Researcher: A tryptophan sits in a loop at one end of this site, beside a proline, a leucine and a pair of tyrosines. The target is NADH dehydrogenase [ubiquinone] 1 beta subcomplex subunit 7 from Pyricularia, and the binder is a 76-residue helical minibinder.

Target sequence: MGHPVEEPPRKATREEMRDAMLPLAYRDNCANLLIPLNRCRKDTYYLPWKCENERHSYEKCQYDEFKLRVKKMDELREAKGGARSN

Starting binder: MSYVEKLRRIAKRYRERFEEGEKKGEEGAIEYFFLADLLEDLAKAIEIFEKNGIDYSGMFKKLSPKLLKVLLEVLQ

Backbone model:
């Protein structure tokens, strides 16, 4: 479970995620940014030069979450390896 | 394999390269992260145009050089 250090944008409600038909894999801490991005994508037929503001916000959130996940995995591996020292 | 499927495979490979580049401290690895997202959108846009019988050759003028290069490799 990720707890953001800085305040993220408003979290999407269960109803907003359900109404946007988000798959379970995308119901994470960035879902509130994905919902408007996907709405923009559908309105613009997924053209990659459209929705740049929405895409940037979502991508930044996903990248920050990925880096936090990698950092926590590295910390766990180091603690586990250090604890194994005989 | 369809052009759409090829693009989606390239996007997956770019996400994997991002992860590998981050582990190695590779400068510029984040570009693969951003390109993978754009490639997924490109693949979806082409899928929509093909389903509706719309000529998507006009996209070539609007694509960034990086996306255009990937698309042209897939179309060969």
């Amino acid at each position: 479970m990720g707890h953001p250090v800085e305040e993220p944008p408003r979290k999407a409600t269960r109803e907003e995620m359900r109404d946007a038909m988000l798959p379970l894999a995308y119901r994470d801490n960035c879902a509130n940014l994905l919902i408007p991005l996907n709405r923009c994508r559908k309105d613009t037929y997924y053209l990659p030069w459209k929705c740049e503001n929405e895409r940037h916000s979502y991508e930044k959130c996903q990248y920050d979450e990925f880096k936090l996940r990698v950092k926590k995995m590295d910390e766990l591996r180091e603690a586990k390896g250090g604890a194994r020292s005989n | 394999m369809s052009y759409v499927e090829k693009l989606r495979r390239i996007a997956k490979r770019y996400r994997e390269r991002f992860e590998e580049g981050e582990k190695k401290g590779e400068e510029g690895a984040i570009e693969y992260f951003f390109l993978a997202d754009l490639l997924e959108d490109l693949a979806k846009a082409i899928e929509i145009f093909e389903k509706n019988g719309i000529d998507y050759s006009g996209m070539f003028k609007k694509l960034s050089p990086k996306l255009l290069k990937v698309l042209l490799e897939v179309l060969q």

Modeller: That is the target's Trp49, and the rest of the site is helical, mixing charged and aromatic side chains. All the structures and binding effects here are computed, and only experiments could confirm them.

Researcher: The first trial is I10L. The binder's Ile10, in helix 1, has no lasting contact with the target. What happens?

Modeller: The substitution is predicted to strengthen binding and becomes the baseline. Leu10 also stays clear of the target, but the binder's Ile30 now reaches Phe66 and its Met59 reaches Leu47, while its Leu38 leaves Pro48. Leucine generally suits helices better than isoleucine, so the benefit may come through the binder's own fold.

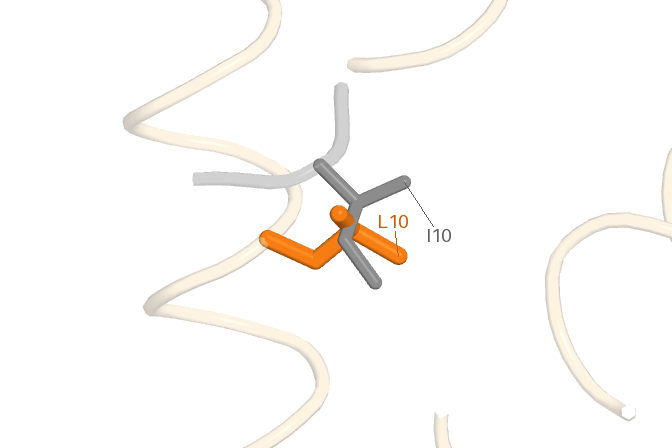
The I10L substitution, with the old side chain gray and the new one orange; target residues, blue in these close-ups, are too distant to appear. Each close-up shows one of several predicted models, with close polar atoms joined by dashes; the text follows the consensus of the predictions, so the two can differ.

Researcher: And D41L? Asp41, in binder helix 2, lies against the target's Arg41 and forms salt bridges with it and Arg55.

Modeller: This is predicted to be very harmful. Leu41 touches Arg41 and Tyr46, but the salt bridges are gone, the binder shifts, and its Met59 loses Leu47. The arginines probably need a negative partner, which a hydrocarbon side chain cannot supply.

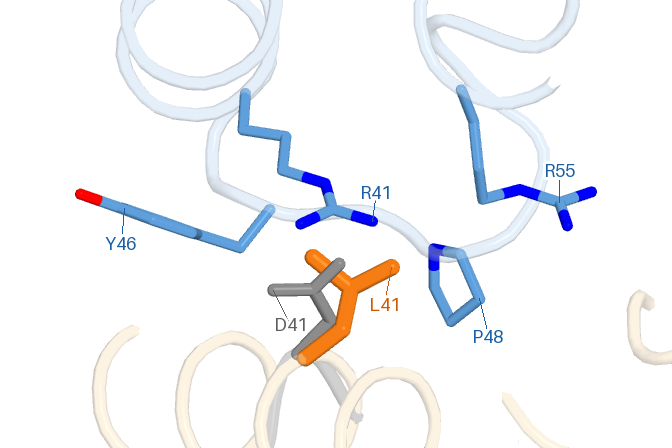
D41L with the target's Arg41, Tyr46, Pro48 and Arg55.

Researcher: In helix 3, the binder's Lys62 rests on the target's Trp49. What does K62R do?

Modeller: It is predicted to be harmless, with no clear gain, so the baseline stays. Arg62 also lies on Trp49, and the binder's Ile48 picks up Tyr46. Both side chains are long and positively charged, and either seems able to cover the indole ring.

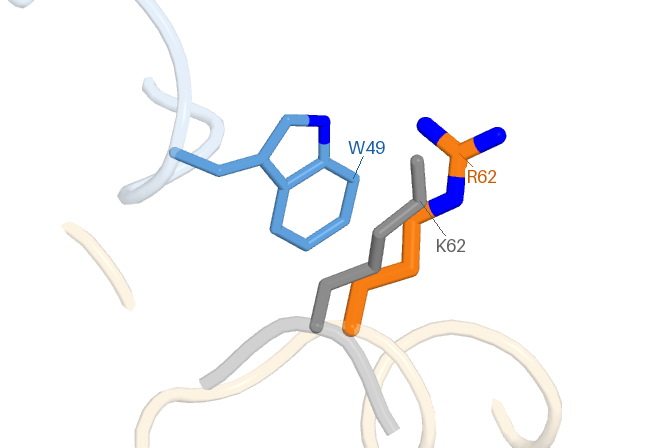
K62R beside the target's Trp49.

Researcher: How about D41E, which lengthens the binder aspartate that pairs with Arg41 and Arg55?

Modeller: Binding is predicted to weaken, though less than with leucine. Glu41 keeps the salt bridges and touches Tyr46 and Pro48, while the binder's Met59 again loses Leu47. Together, the variants suggest that both charge and length matter: the extra methylene may be awkward to fit so near the target loop.

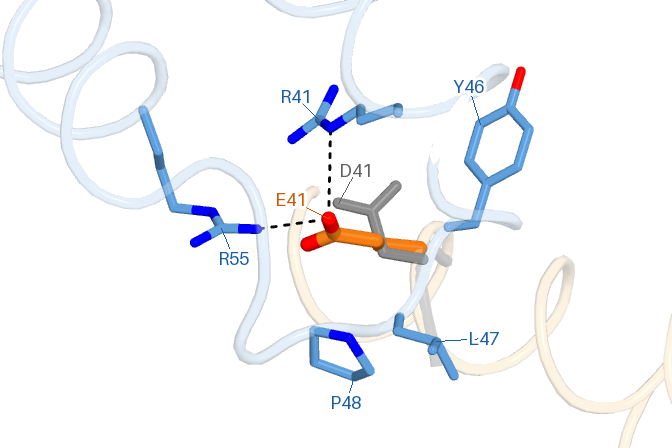
D41E among the target's Arg41, Tyr46, Leu47, Pro48 and Arg55.

Researcher: Ala45, further along binder helix 2, nestles against the target's Tyr46 and Leu47. What comes of A45L?

Modeller: It is predicted to weaken binding greatly. Leu45 keeps only Leu47, and the binder moves, separating its Leu38 from Arg55, its Leu42 from Pro48 and its Phe49 from Leu47. A methyl group apparently lets the helix approach the loop closely, whereas a larger side chain pushes them apart.

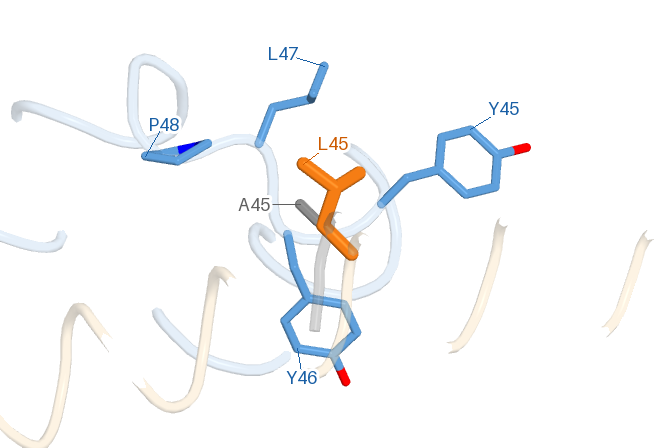
A45L with the target's Tyr45, Tyr46, Leu47 and Pro48.

Researcher: A turn later, the binder's Phe49 also leans on the target's Leu47. How does F49V fare?

Modeller: The change is predicted to be harmful. Val49 makes no persistent contact with the target. It is still hydrophobic, but probably too short to cover Leu47 as the ring does.

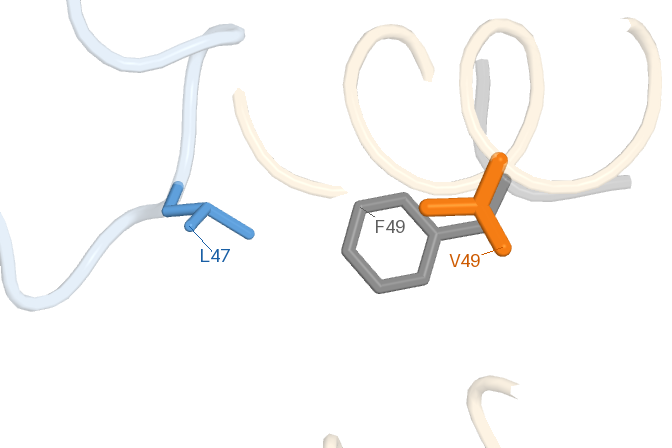
F49V near the target's Leu47.

Researcher: F34Y adds a hydroxyl in binder helix 2, where Phe34 sits against the target's Glu59 and Gln62. What is the result?

Modeller: That hydroxyl is predicted to be very harmful. Tyr34 retains Glu59 but not Gln62, and the binder repositions. Its Phe33 gains Glu59 and its Leu38 regains Pro48, but its Glu22 loses a salt bridge with Arg69 and its Ile30 leaves Phe66. Its Asp37 also comes near the like-charged Glu59. Despite the polar surroundings, there may be no room at the tip of the ring.

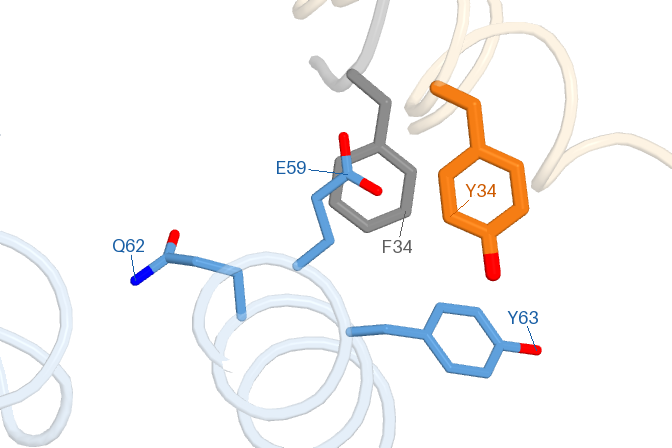
F34Y with the target's Glu59, Gln62 and Tyr63.

Researcher: Glu27, early in binder helix 2, only grazes the target's Phe66 and Lys67. Does E27D matter?

Modeller: It is predicted to leave binding about the same, so it is not kept. Asp27 just brushes Phe66. With so little contact, the length of this acid probably counts for little.

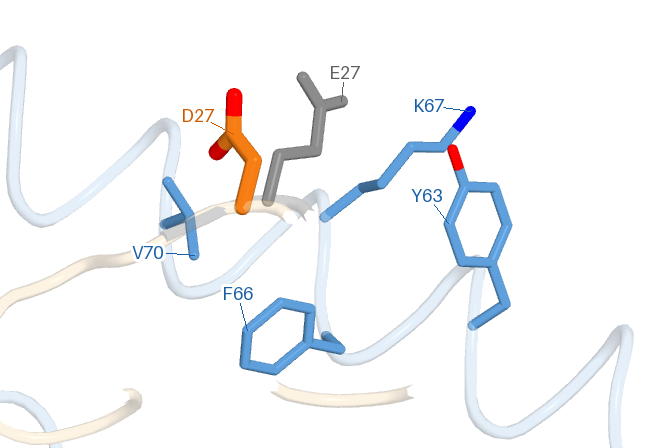
E27D near the target's Tyr63, Phe66, Lys67 and Val70.

Researcher: The binder's Met59, in helix 3, touches the target's Leu47 and Trp49. What about M59Y?

Modeller: Tyrosine is predicted to weaken binding. It stays on Trp49 but gives up Leu47, although the binder's Ile48 gains Tyr46. Flexible methionine can probably fit against both loop residues in a way that a rigid ring cannot.

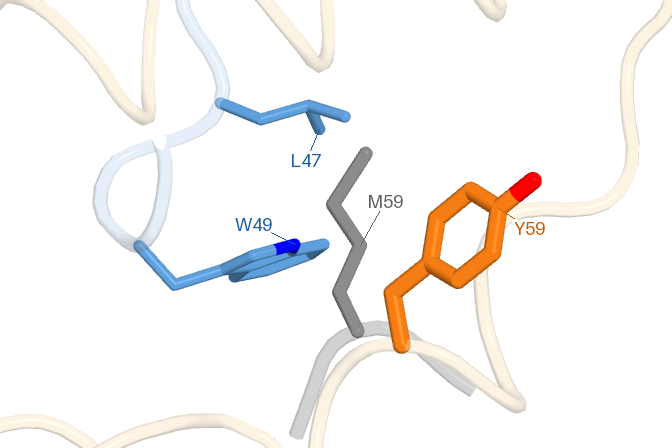
M59Y with the target's Leu47 and Trp49.

Researcher: In binder helix 1, Glu22 lies on the target's Phe66 and pairs with its Arg69. What does E22L give?

Modeller: This one is predicted to be harmless but no better, and the baseline is unchanged. Leu22 contacts Phe66 and Arg69, while the binder's Ala29 gains Phe66 and its Ile48 gains Tyr46. The added nonpolar contact may make up for the lost salt bridge.

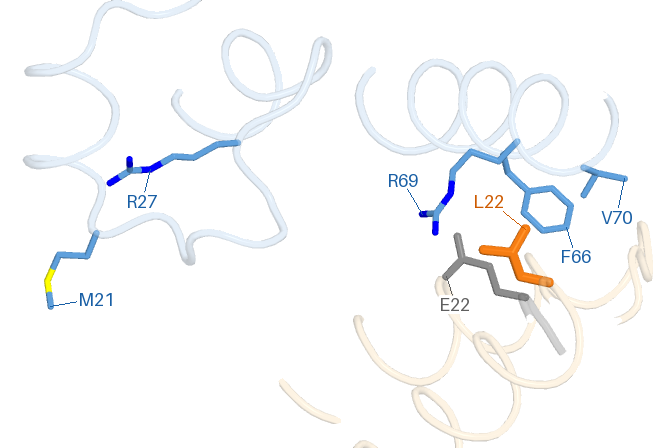
E22L with the target's Met21, Arg27, Phe66, Arg69 and Val70.

Researcher: Asp37, in binder helix 2, forms a salt bridge with the target's Arg41. How does D37N turn out?

Modeller: Binding is predicted to weaken sharply. Asn37 has no stable hold on the target, and the binder shifts. Its Asp41 no longer lies snugly against Arg41, its Glu22 loses the Arg69 salt bridge, and its Ile30 leaves Phe66. Asparagine is nearly the same shape as aspartate, so the missing charge is the likely cause.

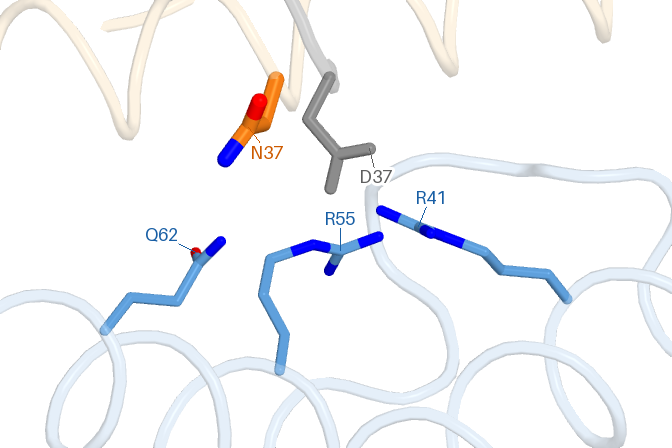
D37N with the target's Arg41, Arg55 and Gln62.

Researcher: The binder's Ile30, also in helix 2, meets the target's Tyr63 and Phe66. What happens with I30L?

Modeller: The substitution is predicted to be harmful. Leu30 touches the same aromatic residues, so the contacts do not explain it. Isoleucine's branching near the backbone may simply fit these rings better.

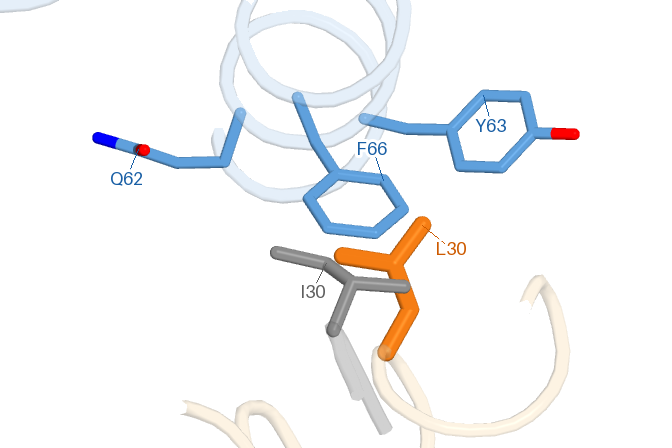
I30L with the target's Gln62, Tyr63 and Phe66.

Researcher: Gly25, in the loop between binder helices 1 and 2, skims the target's Val70, Met73 and Arg77. And G25S?

Modeller: Serine is predicted to be helpful, and it joins I10L in the baseline. Ser25 forms hydrogen bonds with the target's Asp74 and Arg77. A hydroxyl can both donate and accept, so this small side chain plausibly anchors the loop to a charged patch that glycine leaves unused.

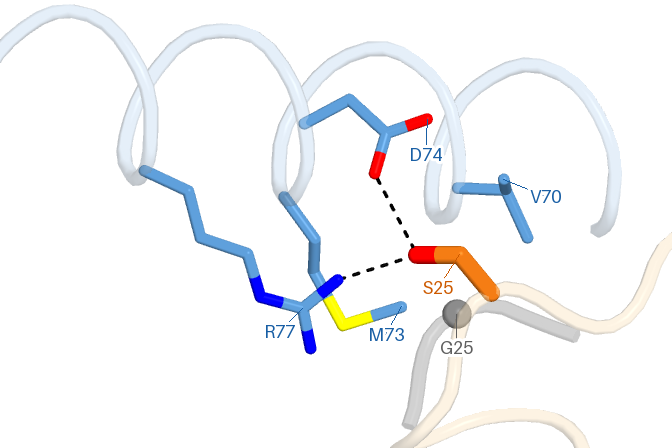
G25S with the target's Val70, Met73, Asp74 and Arg77.

Researcher: Leu75, in the binder's C-terminal tail, makes no regular contact with the target. What does L75N do?

Modeller: It is predicted to strengthen binding and is carried forward too. Asn75 does not engage the target either, so the contacts offer no explanation. A polar residue might suit the chain end better, but that is conjecture.

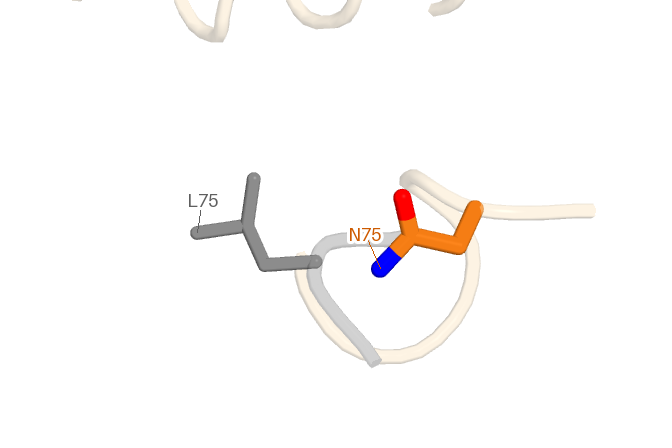
L75N, with the old binder laid onto the new pose and no target residue near enough to draw.

Researcher: What about R15H? The binder's Arg15, in helix 1, has no settled partner on the target.

Modeller: It is predicted to be neutral and is not adopted. His15 finds no partner either, which suggests that the interface depends little on this position.

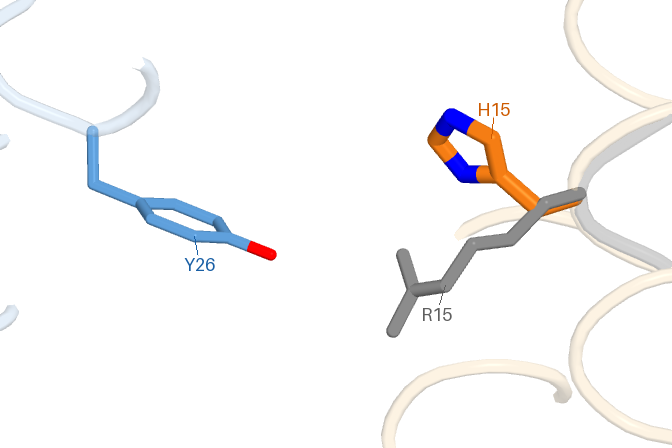
R15H with the target's Tyr26.

Researcher: The binder's Glu26, in the loop beside Ser25, makes only glancing contact with the target's Phe66. How does E26D compare?

Modeller: Binding is predicted to stay much the same, and the baseline stands. Asp26 brushes Phe66 just as lightly. As at position 27, shortening an acid on the rim seems to matter little.

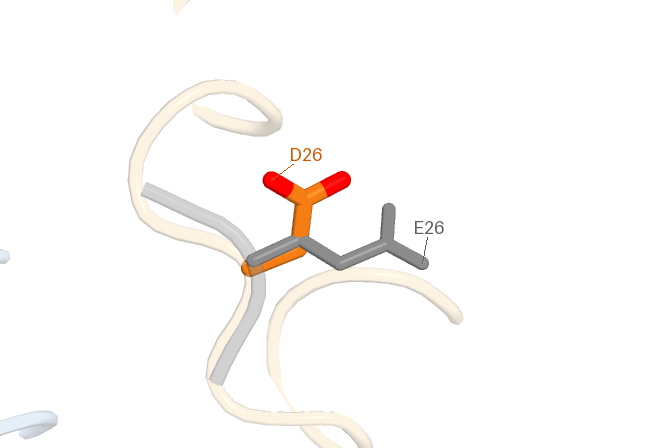
E26D, with no target residue close enough to draw.

Researcher: Which design comes out best overall?

Modeller: The one combining I10L, G25S and L75N. It is predicted to bind much more strongly than the start, with a confidently modelled interface, although only Ser25 among the new residues touches the target.

Final binder: MSYVEKLRRLAKRYRERFEEGEKKSEEGAIEYFFLADLLEDLAKAIEIFEKNGIDYSGMFKKLSPKLLKVLLEVNQ

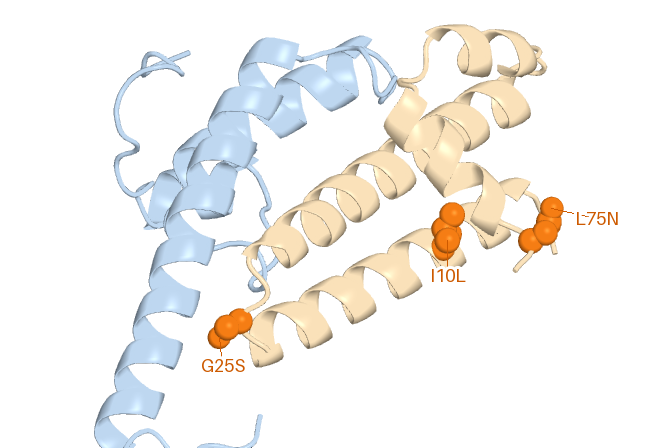
The final complex, with the target pale blue, the binder pale orange and the side chains that differ from the start as orange spheres.

Researcher: So what does this target want from a binder?

Modeller: At the centre, the predictions favor short acids at binder positions 37 and 41, facing the target's Arg41 and, for position 41, Arg55 too. Against the target's loop, they favor a small Ala45 beside Tyr46, a large Phe49 on Leu47, a flexible Met59 spanning Leu47 and Trp49, and lysine or arginine at 62 over the tryptophan.

Along the target's helix, they favor Phe34 against Glu59 and Gln62, Ile30 against Tyr63 and Phe66, and a small hydrogen-bonding Ser25 for Asp74 and Arg77. Binder positions 15, 22, 26 and 27 tolerate the substitutions tried, while Leu10 and Asn75 are preferred away from the interface.

The changes to avoid most, going by the predictions, are removing the charge at 37 or 41, adding bulk at 45 and putting a hydroxyl on the ring at 34. Lengthening the acid at 41, shrinking 49, or using tyrosine at 59 or leucine at 30 carries a smaller but clear predicted cost.